# Walking a Helical Minibinder Across a YhbY-Family Surface

The target is a YhbY family RNA-binding protein from Opitutae, and the sequence shown may be only one domain of it. The binder is a minibinder of 63 residues. Every structure and every outcome described here is a computed prediction; nothing has been measured in a laboratory.

Target sequence: MSSPSLTGAQKTRLRGLGQTMPDIQQVGREGAAPAVVAQLDRELSRCELVKLRFTGGQDRHERAALHAALAAATGSECVGAVGHTALFWRAGAEGSKLLADEAG

Starting binder sequence: SFELVLRVARRLGAPATVEVLENIRRQFENLLEMGVLPPEDLRRAIRESDRAIAAARARVANQ

Structure prediction before any mutation:
């Protein structure tokens, strides 16, 4: 059954699209504070794919915890992470525009 | 590890409901596929997520 889970091909496509995107939100020491979550939720409502930059001096374990926390809080998926950036995806209410023409 | 699940839950600042914990578990599986942490750490986090989900379900059943 096709689920909301992304396939490997879909993740690869999203990471490719994200390569040239600027980070539009920075996350500092406040981490996944309510204001940070609310902003990410708003950005995901405008765009299916959003890039964040983590500037709070977090190590890889702390960043992984933040990736999971932010994705869970916004109902999104963390689909890629390069250095101190991470890419978050969430389909719009009428489905994904970025993945709509994907063929196997 | 247990500690990673608690870190995520604390950062959310919201009640760790069954739905939220199940979401966190799925994010750990995604991270495991991405290879961003040692697999043993993420597999442990997944096991701890399952335990947290079971505990959350028990709390709901008792209310």
């Amino acid at each position: 059954m096709s689920s909301p889970s992304l396939t490997g091909a879909q993740k690869t496509r999203l990471r490719g699209l994200g390569q040239t995107m600027p980070d539009i939100q920075q996350v500092g020491r406040e981490g996944a504070a309510p204001a940070v979550v609310a902003q990410l939720d708003r950005e995901l409502s405008r765009c299916e794919l959003v890039k964040l930059r983590f500037t709070g001096g977090q190590d890889r374990h702390e960043r992984a915890a933040l990736h999971a926390a932010l994705a869970a809080a916004t109902g999104s998926e963390c689909v890629g992470a390069v250095g101190h950036t991470a890419l978050f995806w969430r389909a719009g209410a009428e489905g994904s525009k970025l993945l709509a023409d994907e063929a196997g | 590890s247990f500690e990673l699940v608690l870190r995520v839950a604390r950062r959310l600042g919201a009640p760790a409901t069954v739905e939220v914990l199940e979401n966190i578990r799925r994010q750990f599986e995604n991270l495991l596929e991405m290879g961003v942490l040692p697999p043993e750490d993420l597999r442990r986090a997944i096991r701890e997520s399952d335990r947290a989900i079971a505990a959350a379900r028990a709390r709901v059943a008792n209310q």

## The starting design and how it sits

The starting design lays its first two helices, and the loop after them, against the target. From helix 1, the binder's L4, V8, R11 and L12 rest on a target helix rich in small residues: A65, L66, A68, A69 and A73. From helix 2, N23, Q27, F28 and L31 cover more of that helix, from A64 to A72.

Polar contacts frame this greasy centre. The binder's R26 forms a salt bridge with the target's E77, N30 hydrogen-bonds to E77, and E33 forms a salt bridge with K11. M34 reaches the strand residues C78, V79 and G80. At the far edge, L37 and P38 in the loop cover R60, H61 and A64, and D41 at the start of helix 3 hydrogen-bonds to H61.

Each variant below carries one mutation and is compared with the running best, which at first is this starting design.

## R to A at position 26

R26 sits on helix 2, where its positive charge pairs with the target's negative E77. Alanine has no charge and almost no reach.

With R to A at position 26, this binder is predicted to grip the target worse, and the starting design remains the running best. The model no longer settles on a definite placement for the variant, so there are no new contacts to read. The likely reason is the lost charge pair with E77.

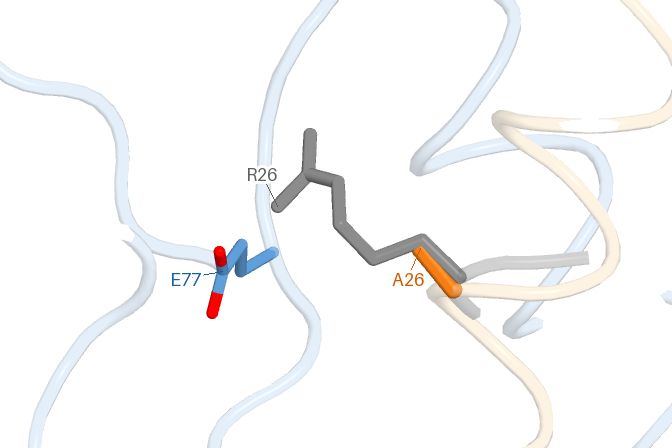
R to A at position 26, near the target's E77; the old side chain is gray, the new one orange and the target's residues blue. Throughout, dashed lines are the polar contacts of just the one model drawn; the description keeps to bonds found in a majority of the models.

## L to V at position 4

L4, on helix 1, rests on the target's A65. Valine is also greasy but shorter.

Mutant: L to V at position 4; predicted classification: affinity-neutral. The running best stays as it was. V4 now makes only slight contact with A65, while the binder shifts and its neighbour V5 comes to rest on A65, A68 and A69. Those new contacts probably make up for the shorter side chain.

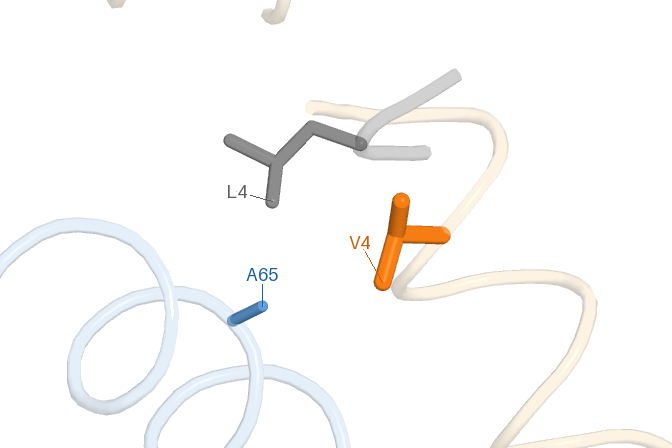
L to V at position 4, with the old binder laid onto the new pose, beside the target's A65.

## I to W at position 24

I24, on helix 2, has only light contact with the target's A72. Tryptophan is far larger, and aromatic.

With I to W at position 24 in place, predicted binding falls, and the mutation is not kept. The model finds no placement it can trust. Tryptophan's bulk is the probable problem, since the original residue was only brushing the surface.

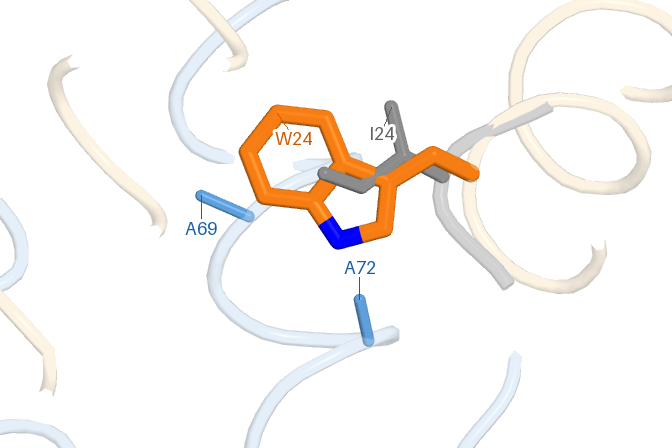
I to W at position 24, near the target's A69 and A72.

## L to D at position 37

L37 lies in the loop after helix 2 and covers the target's R60, H61 and A64. Aspartate is smaller and negatively charged, so it gives up greasy contact but could in principle attract R60.

With L to D at position 37, this binder is predicted to grip the target worse, and the running best is unchanged. No dependable arrangement emerges, so any attraction to R60 does not appear to rescue it. Losing leucine's greasy surface is the likelier explanation.

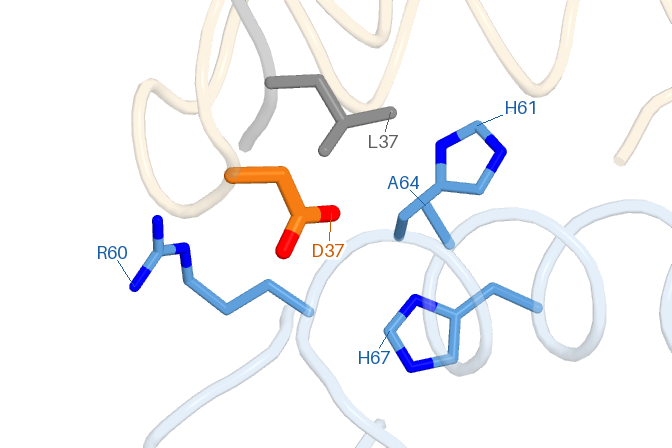
L to D at position 37, near the target's R60, H61, A64 and H67.

## Q to Y at position 27

Q27, in the middle of helix 2, lies against the target's A68 and A71, and its side chain hydrogen-bonds to the backbone of S76. Tyrosine is larger and aromatic but keeps a polar group.

Mutant: Q to Y at position 27; predicted classification: affinity-neutral. The running best carries on unchanged. Y27 touches A64, H67, A68 and C78 and hydrogen-bonds to H67, but the bond to S76 is gone. The binder also shifts: V5 gains A65 and A68, and A9 gains A69, while L12 loses A73, M34 loses V79 and L37 loses A64. Gains and losses seem roughly to cancel.

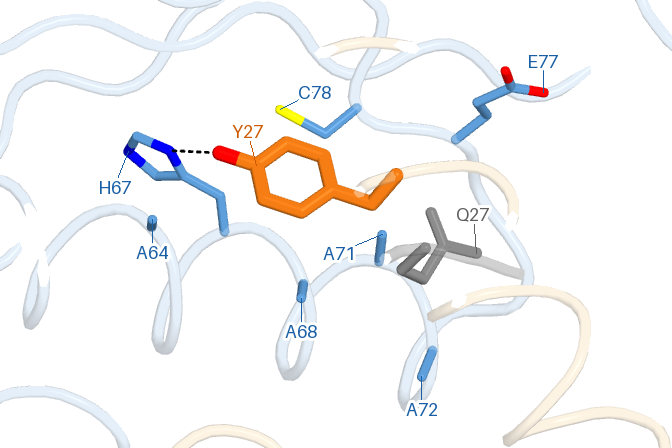
Q to Y at position 27, among the target's A64, H67, A68, A71, A72, E77 and C78.

## P to D at position 38

P38, next to L37 in the loop, rests on the target's R60. Aspartate replaces a compact, nonpolar ring with a negative charge facing a positive residue.

With P to D at position 38 in place, predicted binding falls, and the proline is retained. The variant has no reliable modelled position. Opposite charges alone evidently do not secure this edge; the loss of proline's nonpolar surface may matter more.

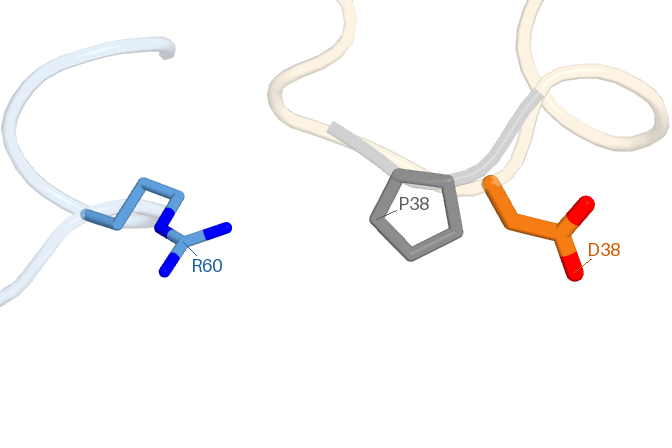
P to D at position 38, near the target's R60.

## E to Q at position 33

E33, towards the end of helix 2, forms a salt bridge with the target's K11. Glutamine is nearly the same size but uncharged, so this variant is a close test of the charge itself.

With E to Q at position 33, this binder is predicted to grip the target worse, and the running best keeps its glutamate. The model cannot place the variant with confidence. Because size hardly changes, the missing negative charge is the natural suspect.

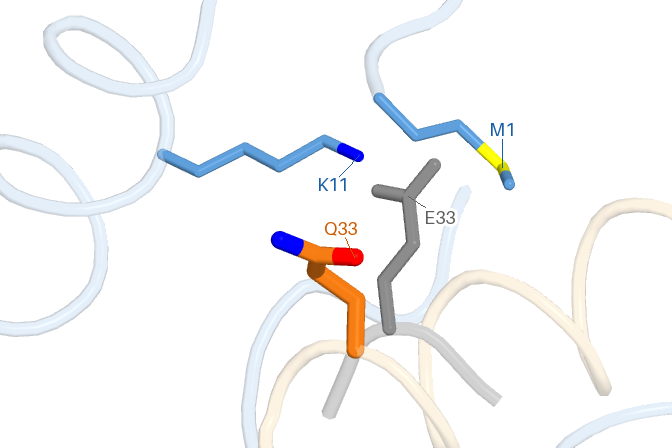
E to Q at position 33, near the target's M1 and K11.

## F to H at position 28

F28, on helix 2, lies against the target's A68. Histidine is also aromatic, but smaller and more polar.

Mutant: F to H at position 28; predicted classification: affinity-reducing. The mutation is dropped. The interface is no longer modelled with any certainty. A polar ring is probably a poorer match for A68 than a greasy one.

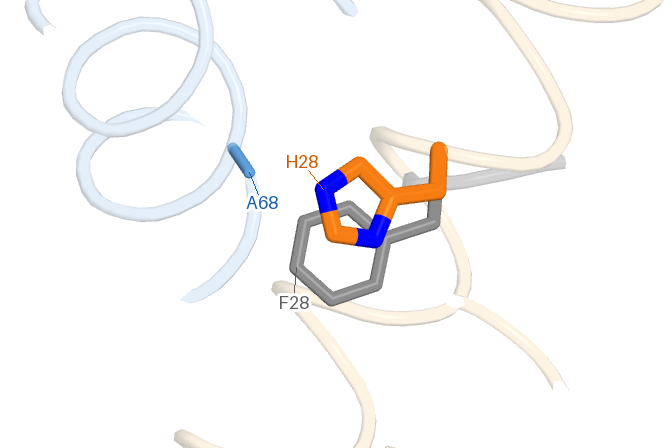
F to H at position 28, with the variant laid onto the earlier design's pose, near the target's A68.

## R to V at position 7

R7, on helix 1, makes only glancing contact with the target's H61. Valine is shorter, greasy and uncharged.

With R to V at position 7 in place, predicted binding falls, and the running best is still the starting design. The model gives no clear pose. So faint a contact does not explain the drop, and the cause is left open.

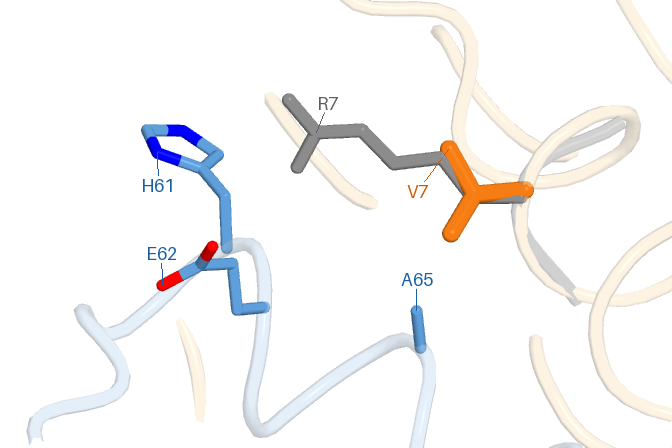
R to V at position 7, near the target's H61, E62 and A65.

## A to V at position 14

A14, in the loop between helices 1 and 2, has no steady contact with the target. Valine adds a little greasy bulk.

With A to V at position 14, this binder is predicted to grip the target far better, and it becomes the new running best. V14 now rests on the target's A73. Elsewhere, V5 gains A65, A68 and A69, while L12 loses A73 and Q27 loses its hydrogen bond to the backbone of S76. The added greasy contact probably outweighs those losses.

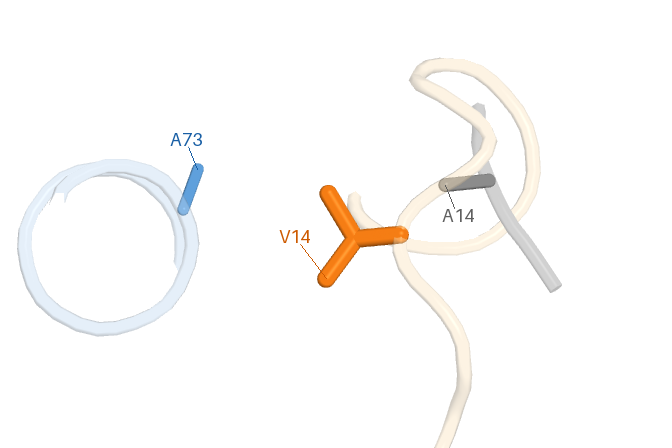
A to V at position 14, beside the target's A73.

## V to A at position 8

In the new running best, V8 on helix 1 rests on the target's A69. Alanine is smaller and leaves less to press against it.

Mutant: V to A at position 8; predicted classification: affinity-reducing. V8 stays in the running best. A8 makes only faint contact with A32 and A69, which fits a side chain too small to fill the space.

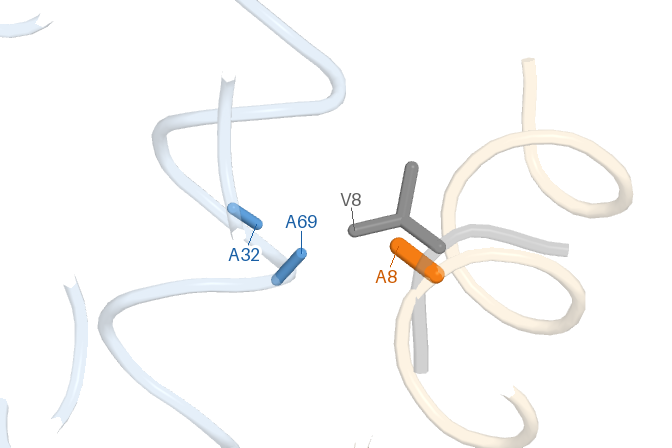
V to A at position 8, near the target's A32 and A69.

## N to T at position 30

In the running best, N30 on helix 2 hydrogen-bonds to the target's K11 and E77, and its side chain also bonds to the backbone of C78. Threonine is polar too, but lacks the amide group.

With N to T at position 30 in place, predicted binding falls, and asparagine is kept. T30 holds on to K11 and touches V79, but its bonds to E77 and C78 disappear. Q27 gains C78, while M34 loses V79. The lost hydrogen bonds are the likely cost.

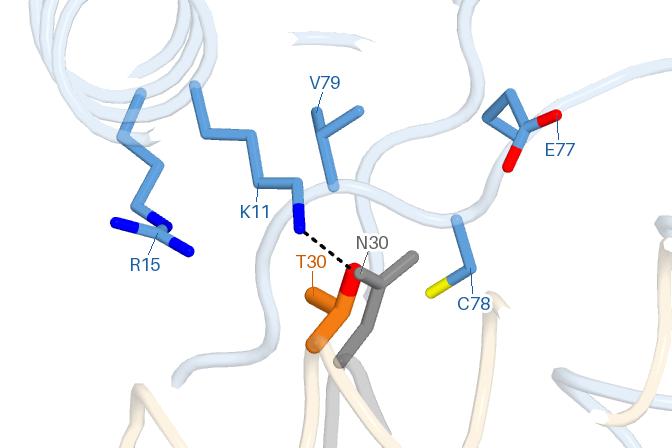
N to T at position 30, among the target's K11, R15, E77, C78 and V79.

## E to K at position 33

Position 33 returns with E33 still paired to the target's K11. Lysine reverses the charge, setting positive against positive.

With E to K at position 33, this binder is predicted to grip the target far worse, and the running best does not change. No credible pose remains. Repulsion between like charges would explain this, and it agrees with the weaker prediction for neutral glutamine.

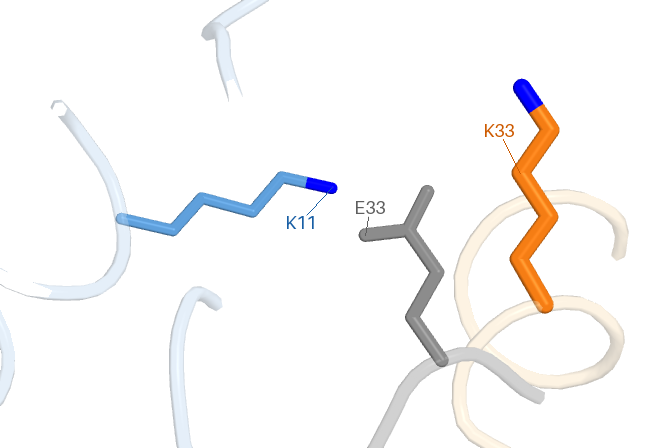
E to K at position 33, near the target's K11.

## V to L at position 14

V14, now part of the running best, rests on the target's A73. Leucine is greasy as well, and slightly larger.

Mutant: V to L at position 14; predicted classification: affinity-neutral. Valine stays. L14 touches both A72 and A73, and L31 gains H67, yet the extra contact brings no predicted advantage. Either greasy side chain seems to serve here.

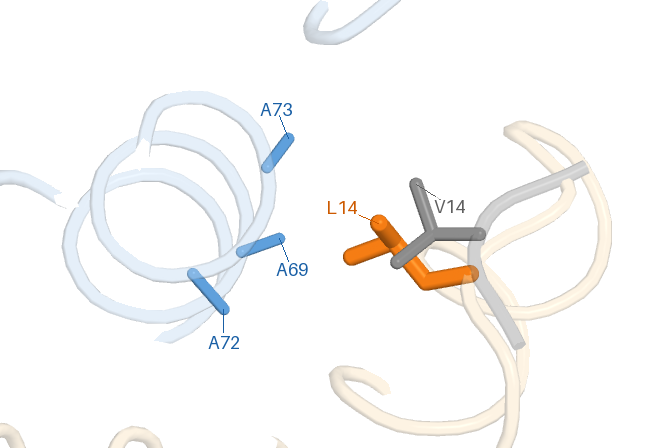
V to L at position 14, near the target's A69, A72 and A73.

## N to Y at position 30

N30 still bonds to the target's K11, E77 and the backbone of C78. Tyrosine can also hydrogen-bond, but it is much larger.

With N to Y at position 30 in place, predicted binding falls steeply, and the running best holds. The model offers no trustworthy pose. The bulky ring probably does not fit where the compact asparagine did.

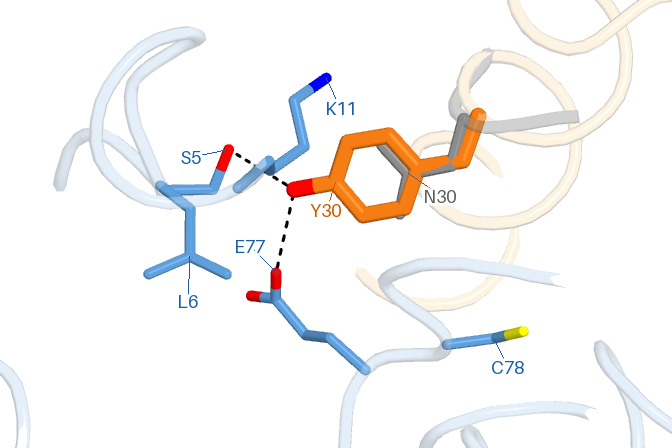
N to Y at position 30, among the target's S5, L6, K11, E77 and C78.

## L to R at position 37

L37 again covers the target's R60, H61 and A64. Arginine is long but positively charged, like R60.

With L to R at position 37, this binder is predicted to grip the target far worse, and leucine remains. The placement is again unresolved. Charge of either sign is now predicted to hurt here, and with arginine, repulsion from R60 may add to the problem.

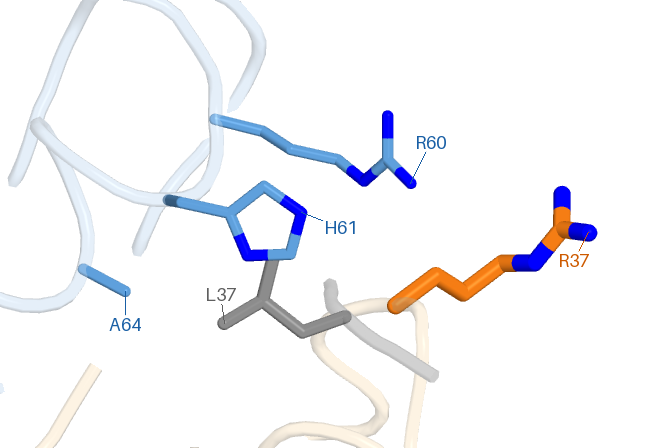
L to R at position 37, near the target's R60, H61 and A64.

## V to T at position 5

In the running best, V5 on helix 1 rests on the target's A65, A68 and A69. Threonine has nearly the same size and shape but is more polar.

Mutant: V to T at position 5; predicted classification: affinity-enhancing. This variant becomes the running best, now carrying V14 and T5. T5 keeps all three contacts, while F28 gains A68 and L31 gains H67. The similar size explains why the contacts survive, but not clearly why the prediction improves.

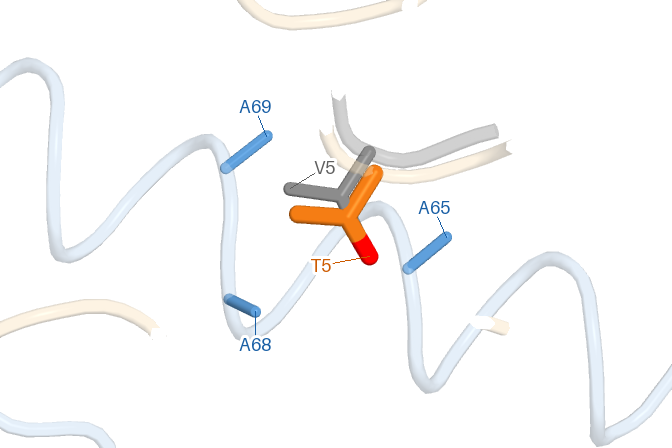
V to T at position 5, against the target's A65, A68 and A69.

## L to K at position 31

L31, on helix 2, rests on the target's A64 and H67. Lysine is long enough to keep some greasy contact, and ends in a positive charge.

With L to K at position 31 in place, predicted binding rises, and the mutation joins V14 and T5 in the running best. K31 still touches A64 and H67 and adds a hydrogen bond to H67. D41 gains a bond to H61, while F28 loses A68 and L37 loses A64. The new polar contact, made without giving up the old ones, is a plausible reason.

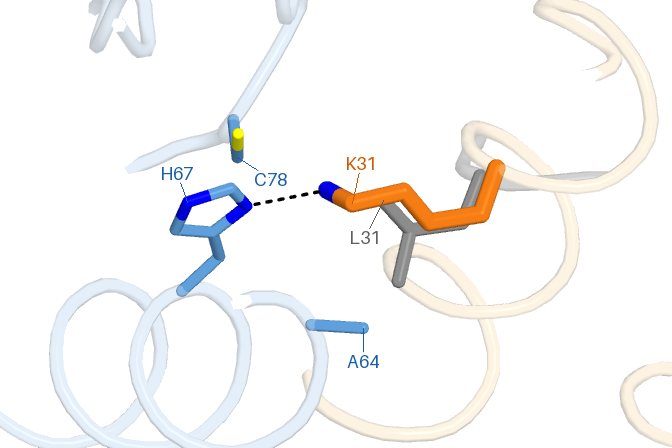
L to K at position 31, near the target's A64, H67 and C78.

## The final design

The overall best is the last running best, with T5, V14 and K31. It is predicted to bind far better than the starting design, and its modelled interface is confident.

Final binder sequence: SFELTLRVARRLGVPATVEVLENIRRQFENKLEMGVLPPEDLRRAIRESDRAIAAARARVANQ

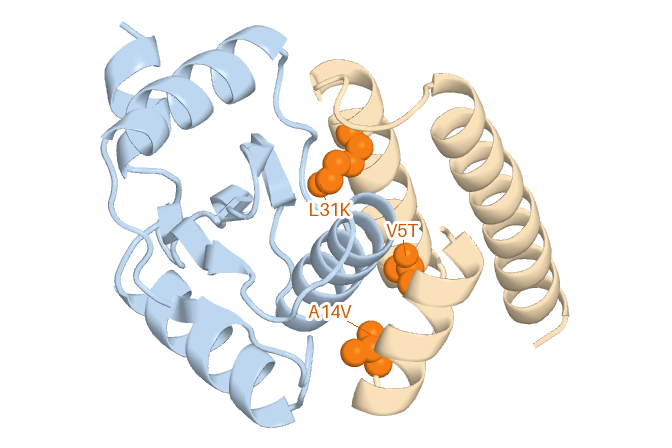
The whole final complex, with the target in pale blue, the binder in pale orange and the side chains that differ from the start as orange spheres.

## What this target wants from a binder

The predictions favor a close, modest-sized fit against the target's alanine-rich helix. On helix 1, position 8 needs more than alanine, position 4 tolerates leucine or valine, and position 5 does better with threonine than valine, for reasons the contacts leave unclear. In the loop at position 14, a greasy side chain that reaches A73 is favored, and valine and leucine look equivalent.

Around that centre, charge must match. Position 33 needs a negative side chain for K11, and position 26 appears to need a positive one for E77. Position 30 favors compact asparagine, which reaches K11, E77 and C78 together. Position 31 gains from lysine, which combines length with a polar end near H67, while position 27 accepts glutamine or tyrosine.

At the edge by R60 and H61, the predictions favor leucine at 37 and proline at 38; aspartate fails at both, and arginine fails at 37. Also best avoided are tryptophan at 24 and histidine at 28, although F28's own contact with A68 comes and goes between models. Keeping R7 is favored too, without a clear explanation.